User: The target is the ECF RNA polymerase sigma factor SigM from Mycobacteriales.

Target sequence: MTSFPRSDADLLTAHVGGDRDAFAELISRHHRRLYRLARATTRSAEDADDALQDALLAAHRGAPSFRNDAAVGSWLHRIVVNACLDRVRRTRPTEPASDEEFGSIGDCTGQVDTAIVVRRALMRLPIEQRAAVLAVDMQGYSVADAAALLGVAEGTIKSRCARARARLAVLLAP

Starting antibody Fv, numbered sequentially along each chain: VH: QVQLLESGAELARPGASVKLSCKASGYTFTRYSIQWVRQRPGQGLEWIGAINPRNGEIRYSQKFKGKATLTADTSSSTASMQLSSLASEDSAVYYCARIPSDEDYWGQGTSVTVSS VL: DIQMTQSPSSLSASLGGKVTITCKANQDVLSKVAWYQHKPGKGPRLLIYYIDFLGSGISSRFSGSGSGRDYSFSISNLEPEDAATYYCLQSFLDRFTFGGGTKLEIK

Predicted starting complex, target first:
Amino acid sequence: MTSFPRSDADLLTAHVGGDRDAFAELISRHHRRLYRLARATTRSAEDADDALQDALLAAHRGAPSFRNDAAVGSWLHRIVVNACLDRVRRTRPTEPASDEEFGSIGDCTGQVDTAIVVRRALMRLPIEQRAAVLAVDMQGYSVADAAALLGVAEGTIKSRCARARARLAVLLAP
Amino acid sequence: QVQLLESGAELARPGASVKLSCKASGYTFTRYSIQWVRQRPGQGLEWIGAINPRNGEIRYSQKFKGKATLTADTSSSTASMQLSSLASEDSAVYYCARIPSDEDYWGQGTSVTVSS
Amino acid sequence: DIQMTQSPSSLSASLGGKVTITCKANQDVLSKVAWYQHKPGKGPRLLIYYIDFLGSGISSRFSGSGSGRDYSFSISNLEPEDAATYYCLQSFLDRFTFGGGTKLEIK
Repeated sequence: MTSFPRSDADLLTAHVGGDRDAFAELISRHHRRLYRLARATTRSAEDADDALQDALLAAHRGAPSFRNDAAVGSWLHRIVVNACLDRVRRTRPTEPASDEEFGSIGDCTGQVDTAIVVRRALMRLPIEQRAAVLAVDMQGYSVADAAALLGVAEGTIKSRCARARARLAVLLAP
Repeated sequence: QVQLLESGAELARPGASVKLSCKASGYTFTRYSIQWVRQRPGQGLEWIGAINPRNGEIRYSQKFKGKATLTADTSSSTASMQLSSLASEDSAVYYCARIPSDEDYWGQGTSVTVSS
Repeated sequence: DIQMTQSPSSLSASLGGKVTITCKANQDVLSKVAWYQHKPGKGPRLLIYYIDFLGSGISSRFSGSGSGRDYSFSISNLEPEDAATYYCLQSFLDRFTFGGGTKLEIK
């Protein structure tokens, strides 16, 4: 009650102003969401790690160019998604099937089984449909914000999400 | 089932070289880097280096530059590490691994003993 | 290379208790921190990755936190099988550093 966390915008401004701890705090607030986004967008955990690392370094370096009239979270999402898409576009899908993209099911609670099934279904979507549904349905962006973030028309986001949801409903049916 | 199967124990004299191998199975070998880690008796874990089998990129810990040489053979899904100019302080268990990620795997470890 | 200072180097705790282990990096490692359990005669086992994600098959008794340079790892409801040595690992820029380790004994 005697202290309020600084806003994301305040942290980014402090980082630009030389506060060595501000960026780390900003990323700690978003790391779970950003990692899940990267893991759901890319084909392997290593590609997700690499893309996320590249994205966070780019965000660290690009912070002085950030305009305070946009949400920092959507700015971070855009940088992460773009890094992931770049890697997916450069890397052709491996022809041999492999289960390490999803990992093996361990002795954890049932949460791991559900997450694996959802991730496998997402990997079967075309990348553009996957990116759209992740922005809107996983990350909660409006259609307008997802369109701006992904650099396409709002109608394109609507149609990509509709196709993605239809495919996921079939893939995730009992 | 993902497995990293390491070569057998090595006994070497000071000044010799040994080559350790790590055969990967159960996954697409070129999708993950292979890390090498050692543990000397009574000591902690030390990272040696990594190789990316897709593009051949290698990174070494500064301590192990010139000591370790990493290679990967995609046709046999095998990563290898050569240790040169062995000394008694190189006596250790050496692991290959896929780390860190939401799931990682370790080899069983290869014991290297350097004795005069 | 990045340095990871892990503390304490050893500790002893009672069944059902809670312990906390810390690692401090000499620079910001942008959340690229994992925690491992290592028992004699076995390979290391991933517990926590990327600060606070549970590894596959790992109990929620294990947890992590931290940011920047400072990272913590905790075990709650200690069980006899938790006796082991624990290591942090940083992986920033694909250059890895293990902490010095913490040996945990269960009384």

Expert: All structures and effects on binding described here are computed rather than measured.

User: How does light-chain Phe92Asp/Asp94Glu compare with the start?

Expert: It ranks far worse, with no reliable binding pose. Phe92 originally packs against target Leu57, while Asp94 sits near target Asp50. The mutations plausibly sacrifice a hydrophobic contact while adding negative charge to an already repulsive spot.

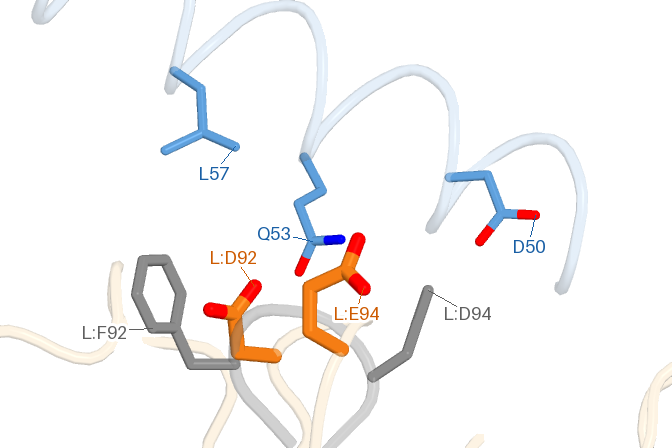
Light-chain Phe92Asp/Asp94Glu overlaid on the earlier pose near target Asp50, Gln53 and Leu57, with old side chains gray, new ones orange and target residues blue. Each close-up shows one of several predicted models, with close polar atoms joined by dashes; the description keeps to bonds found in a majority of the models.

User: What about heavy-chain Tyr105Trp with light-chain Tyr50Phe?

Expert: This candidate ranks far better and becomes the running best. Phe50 keeps the tyrosine's packing against target His31, Tyr35 and Leu52, and position 105 makes no stable target contact either way. Shedding a hydroxyl may suit this partly hydrophobic patch, but the contacts don't explain the gain or reveal which mutation matters.

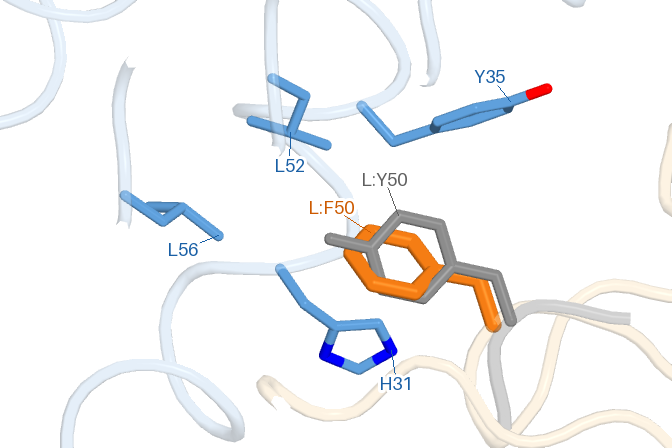
Light-chain Tyr50Phe with target His31, Tyr35, Leu52 and Leu56.

User: And light-chain Tyr49Thr/Ser91Ala?

Expert: The pair ranks far worse and yields no dependable pose. Framework residue Tyr49 rests against target Tyr35, which a short threonine probably cannot reach. Ser91 only grazes target Gln53, though its replacement could also contribute.

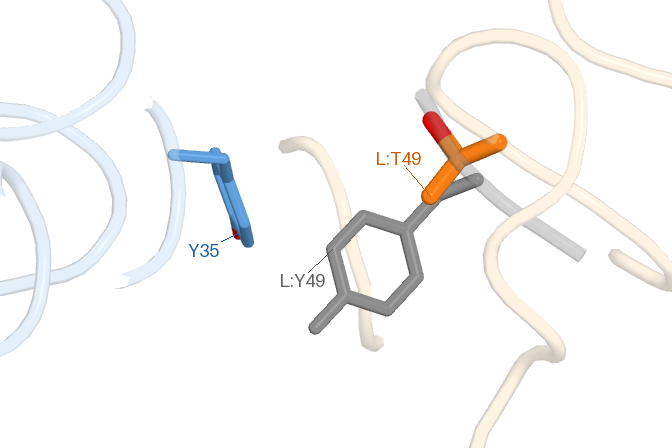
Light-chain Tyr49Thr beside target Tyr35.

User: How does light-chain Lys32Arg/Asp52Glu fare?

Expert: It ranks far worse, and its placement is uncertain. In the running best, Lys32 hydrogen-bonds to target Gln53, while Asp52 hydrogen-bonds to target His31 and forms a salt bridge with target Arg32. Both charges are preserved, so side-chain length and shape may matter.

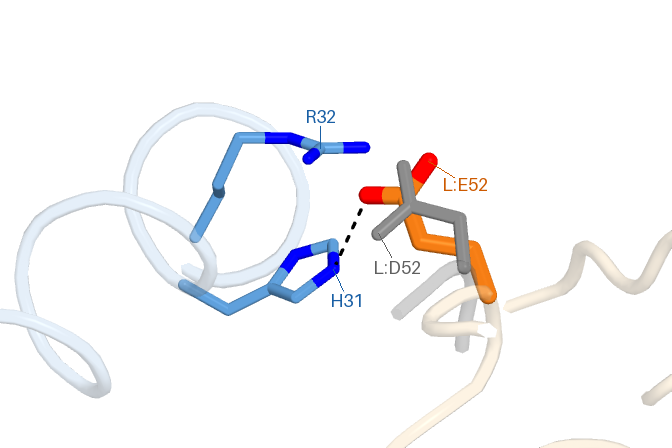
Light-chain Asp52Glu with target His31 and Arg32.

User: What happens with heavy-chain Asp102Pro and light-chain Asp28Tyr?

Expert: The candidate ranks worse. Pro102 packs against target Ala45 but gives up the aspartate's salt bridge to target Arg39. Tyr28 hydrogen-bonds to target His60, whereas Asp28 only brushed target Ala24. Light-chain Leu30 also loses contact with target Leu57. The new contacts apparently fail to repay these losses.

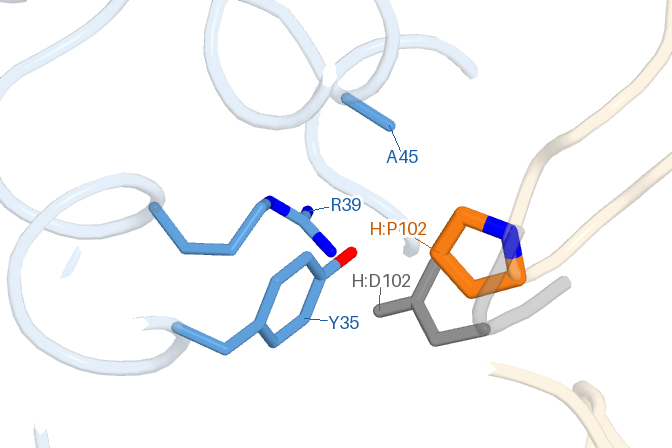
Heavy-chain Asp102Pro among target Tyr35, Arg39 and Ala45.

User: What of heavy-chain Thr30Gln with light-chain Asp52Glu?

Expert: This ranks far worse, with no convincing pose. Thr30 has no consistent target contact to lose. Since both candidates containing Glu52 fare badly, the extra methylene may disrupt the bonds to target His31 and Arg32, although that mutation is never tested alone.

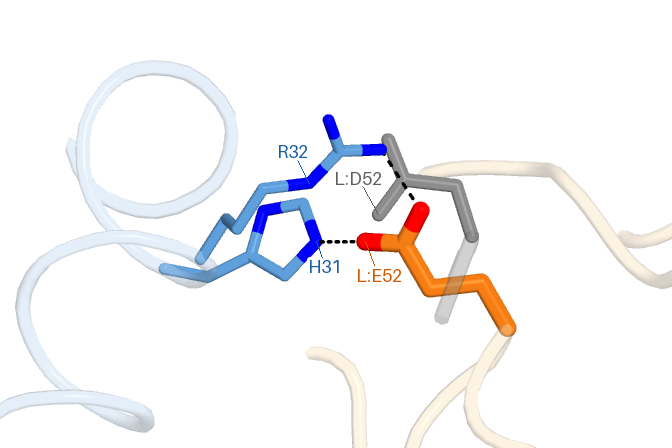
Light-chain Asp52Glu next to target His31 and Arg32.

User: And heavy-chain Arg31His with light-chain Leu93Ser?

Expert: Together they rank far worse, leaving the pose unresolved. Arg31 forms a salt bridge with target Glu101, despite lying against the positive target Arg43. Shorter, mostly neutral histidine would probably lose that bridge. Leu93 hydrogen-bonds to target Gln53 through its backbone, which serine could in principle also do.

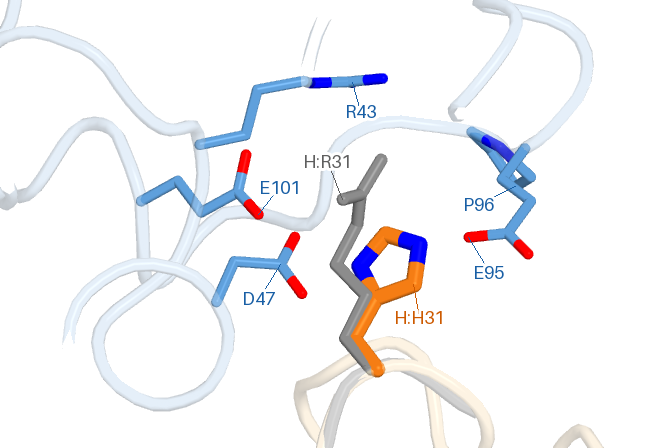
Heavy-chain Arg31His overlaid on the earlier pose near target Arg43, Asp47, Glu95, Pro96 and Glu101.

User: Where does light-chain Ser31Tyr/Phe53Leu land?

Expert: It ranks better and takes over as the running best. Ser31 only skims target Ile27, but Tyr31 packs against target His31, Leu52 and Leu56, taking the first two over from light-chain Phe50. Leu53 retains contact with target Arg32 and Tyr35 while releasing Arg36. Elsewhere, heavy-chain Arg31 gains a salt bridge to target Glu95. The ring's hydrophobic packing is a plausible source of the gain, though neither mutation is isolated.

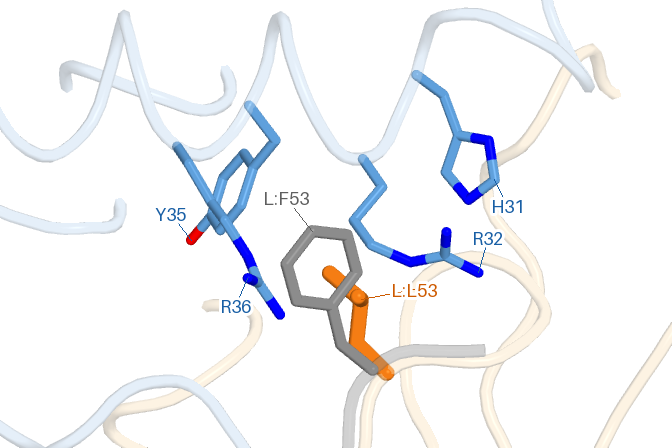
Light-chain Phe53Leu with target His31, Arg32, Tyr35 and Arg36.

User: How about light-chain Phe50Glu/Leu93Phe?

Expert: That ranks far worse, without a trustworthy pose. Phe50 now lies against target Tyr35 and Asp49, so glutamate would remove aromatic packing and put like charges together. A bulkier residue at 93 might also disturb the backbone bond to target Gln53.

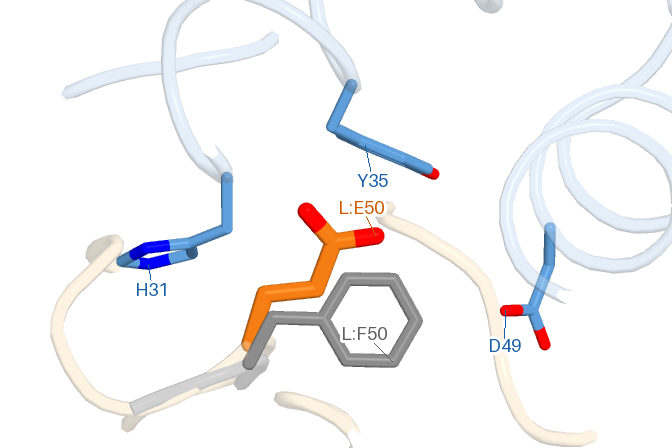
Light-chain Phe50Glu overlaid on the earlier pose near target His31, Tyr35 and Asp49.

User: What does light-chain Leu54Ile/Asp94Ser do?

Expert: It ranks about the same and is not carried forward. Neither residue at 54 engages the target steadily. Ser94 removes the like-charge pairing with target Asp49 and Asp50 but makes only glancing contacts. Heavy-chain Arg31 meanwhile loses its bonds to target Glu95 and Pro96, perhaps offsetting that relief.

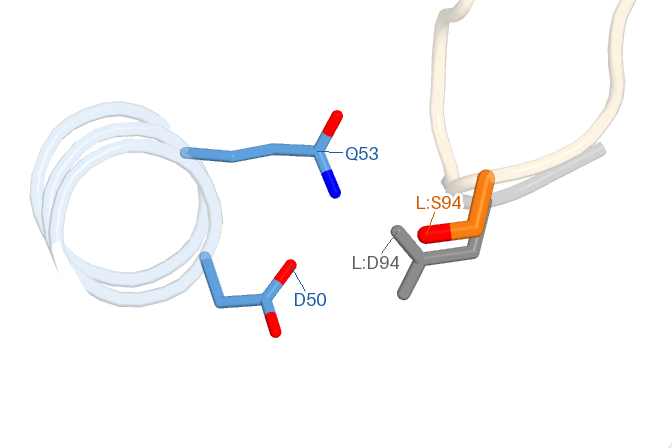
Light-chain Asp94Ser near target Asp50 and Gln53.

User: And heavy-chain Tyr27Glu with light-chain Phe92Tyr?

Expert: The result ranks far worse, and no clear pose emerges. Phe92 packs against target Leu57, where an added hydroxyl may be unwelcome. Tyr27 makes no lasting target contact, but an aromatic residue here often supports the antibody's loop, so either mutation could be responsible.

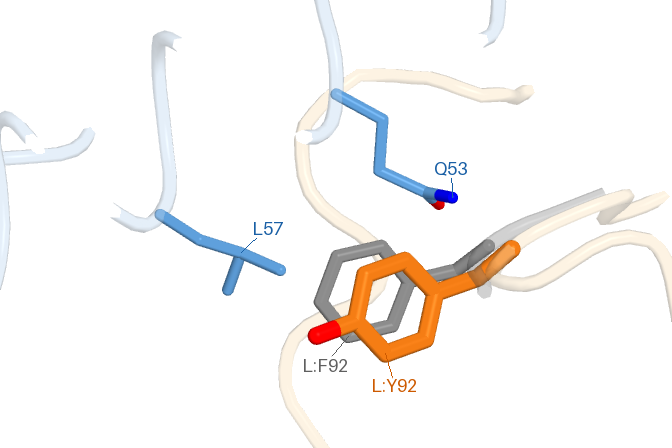
Light-chain Phe92Tyr beside target Gln53 and Leu57.

User: How does heavy-chain Ser33Thr with light-chain Tyr31Gly compare?

Expert: It ranks worse. Thr33 preserves serine's backbone and side-chain hydrogen bonds to target Glu46. Gly31 loses the packing against target His31, Leu52 and Leu56, and light-chain Phe50 regains the first two. This supports the inference that a large side chain at light-chain 31 helps.

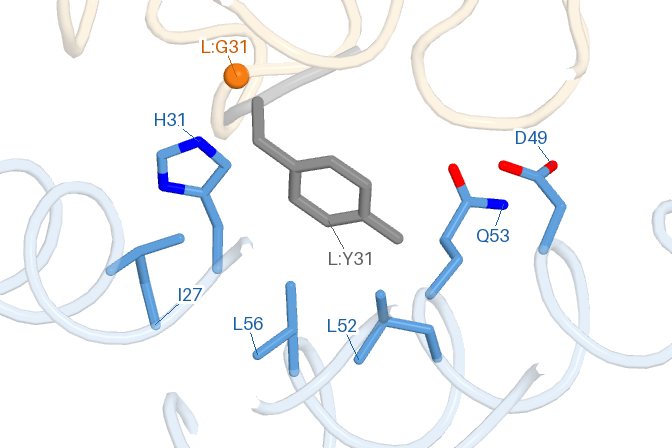
Light-chain Tyr31Gly with target Ile27, His31, Asp49, Leu52, Gln53 and Leu56.

User: What about light-chain Leu30Phe/Asp52Pro?

Expert: This candidate ranks far worse and cannot be placed reliably. Leu30 nestles among target Phe23, Ile27 and Leu56, where a ring may be too bulky. Proline cannot reproduce Asp52's side-chain bonds to target His31 and Arg32, and may distort the loop.

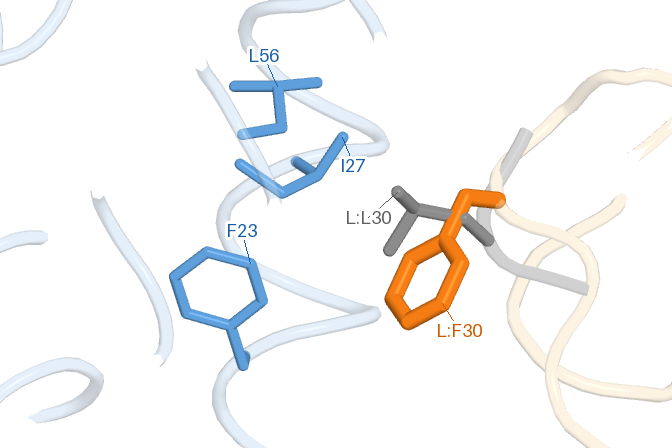
Light-chain Leu30Phe overlaid on the earlier pose near target Phe23, Ile27 and Leu56.

User: And heavy-chain Tyr27Arg/Ser101Asn?

Expert: It ranks far worse, with no settled pose. Tyr27 has no steady target contact and Ser101 only brushes target Tyr35 and Ala45, so the contacts explain little. Asparagine might crowd that space, or replacing Tyr27 might unsettle its loop, which would fit both mutations tried there.

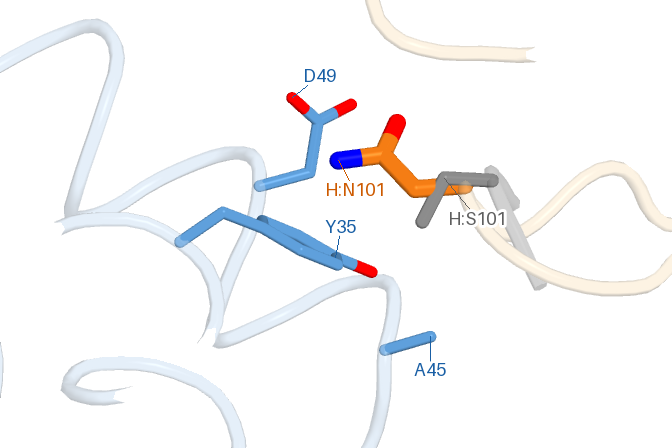
Heavy-chain Ser101Asn overlaid on the earlier pose near target Tyr35, Ala45 and Asp49.

User: Which design is best overall, and what does this target want?

Expert: The best carries heavy-chain Tyr105Trp and light-chain Ser31Tyr/Tyr50Phe/Phe53Leu. It ranks far better than the start, with a moderately confident predicted interface.

Its sequence: VH: QVQLLESGAELARPGASVKLSCKASGYTFTRYSIQWVRQRPGQGLEWIGAINPRNGEIRYSQKFKGKATLTADTSSSTASMQLSSLASEDSAVYYCARIPSDEDWWGQGTSVTVSS VL: DIQMTQSPSSLSASLGGKVTITCKANQDVLYKVAWYQHKPGKGPRLLIYFIDLLGSGISSRFSGSGSGRDYSFSISNLEPEDAATYYCLQSFLDRFTFGGGTKLEIK

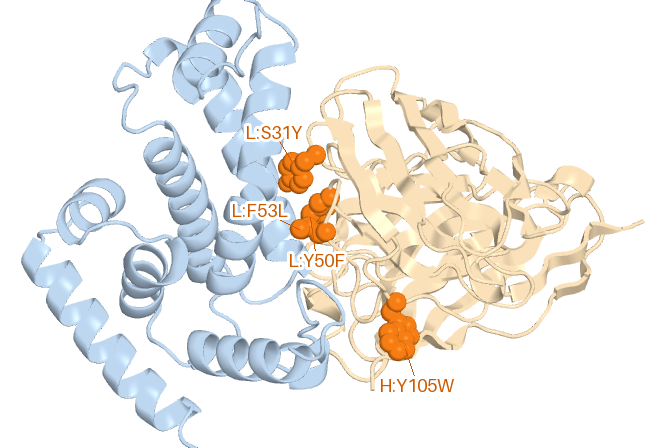
The final complex, with the target pale blue, the binder pale orange and side chains that differ from the start as orange spheres.

The predictions favor hydrophobic light-chain packing on the target's helices: Leu30 against Phe23 and Ile27, Tyr31 against His31, Leu52 and Leu56, Tyr49, Phe50 and Leu53 around Tyr35, and Phe92 against Leu57. They also favor matched polar partners: light-chain Asp52 for target His31 and Arg32, light-chain Lys32 for target Asp49 and Gln53, heavy-chain Asp102 and Glu103 for target Arg39, heavy-chain Ser33 for target Glu46, and heavy-chain Arg31 for target Glu95 and Glu101.

Because the mutations come in pairs, individual blame remains tentative. Still, the predictions disfavor acids at light-chain 50 or 92, shrinking light-chain Tyr31 or Tyr49, replacing heavy-chain Tyr27, and altering the salt-bridging residues, even by lengthening light-chain Asp52 to glutamate.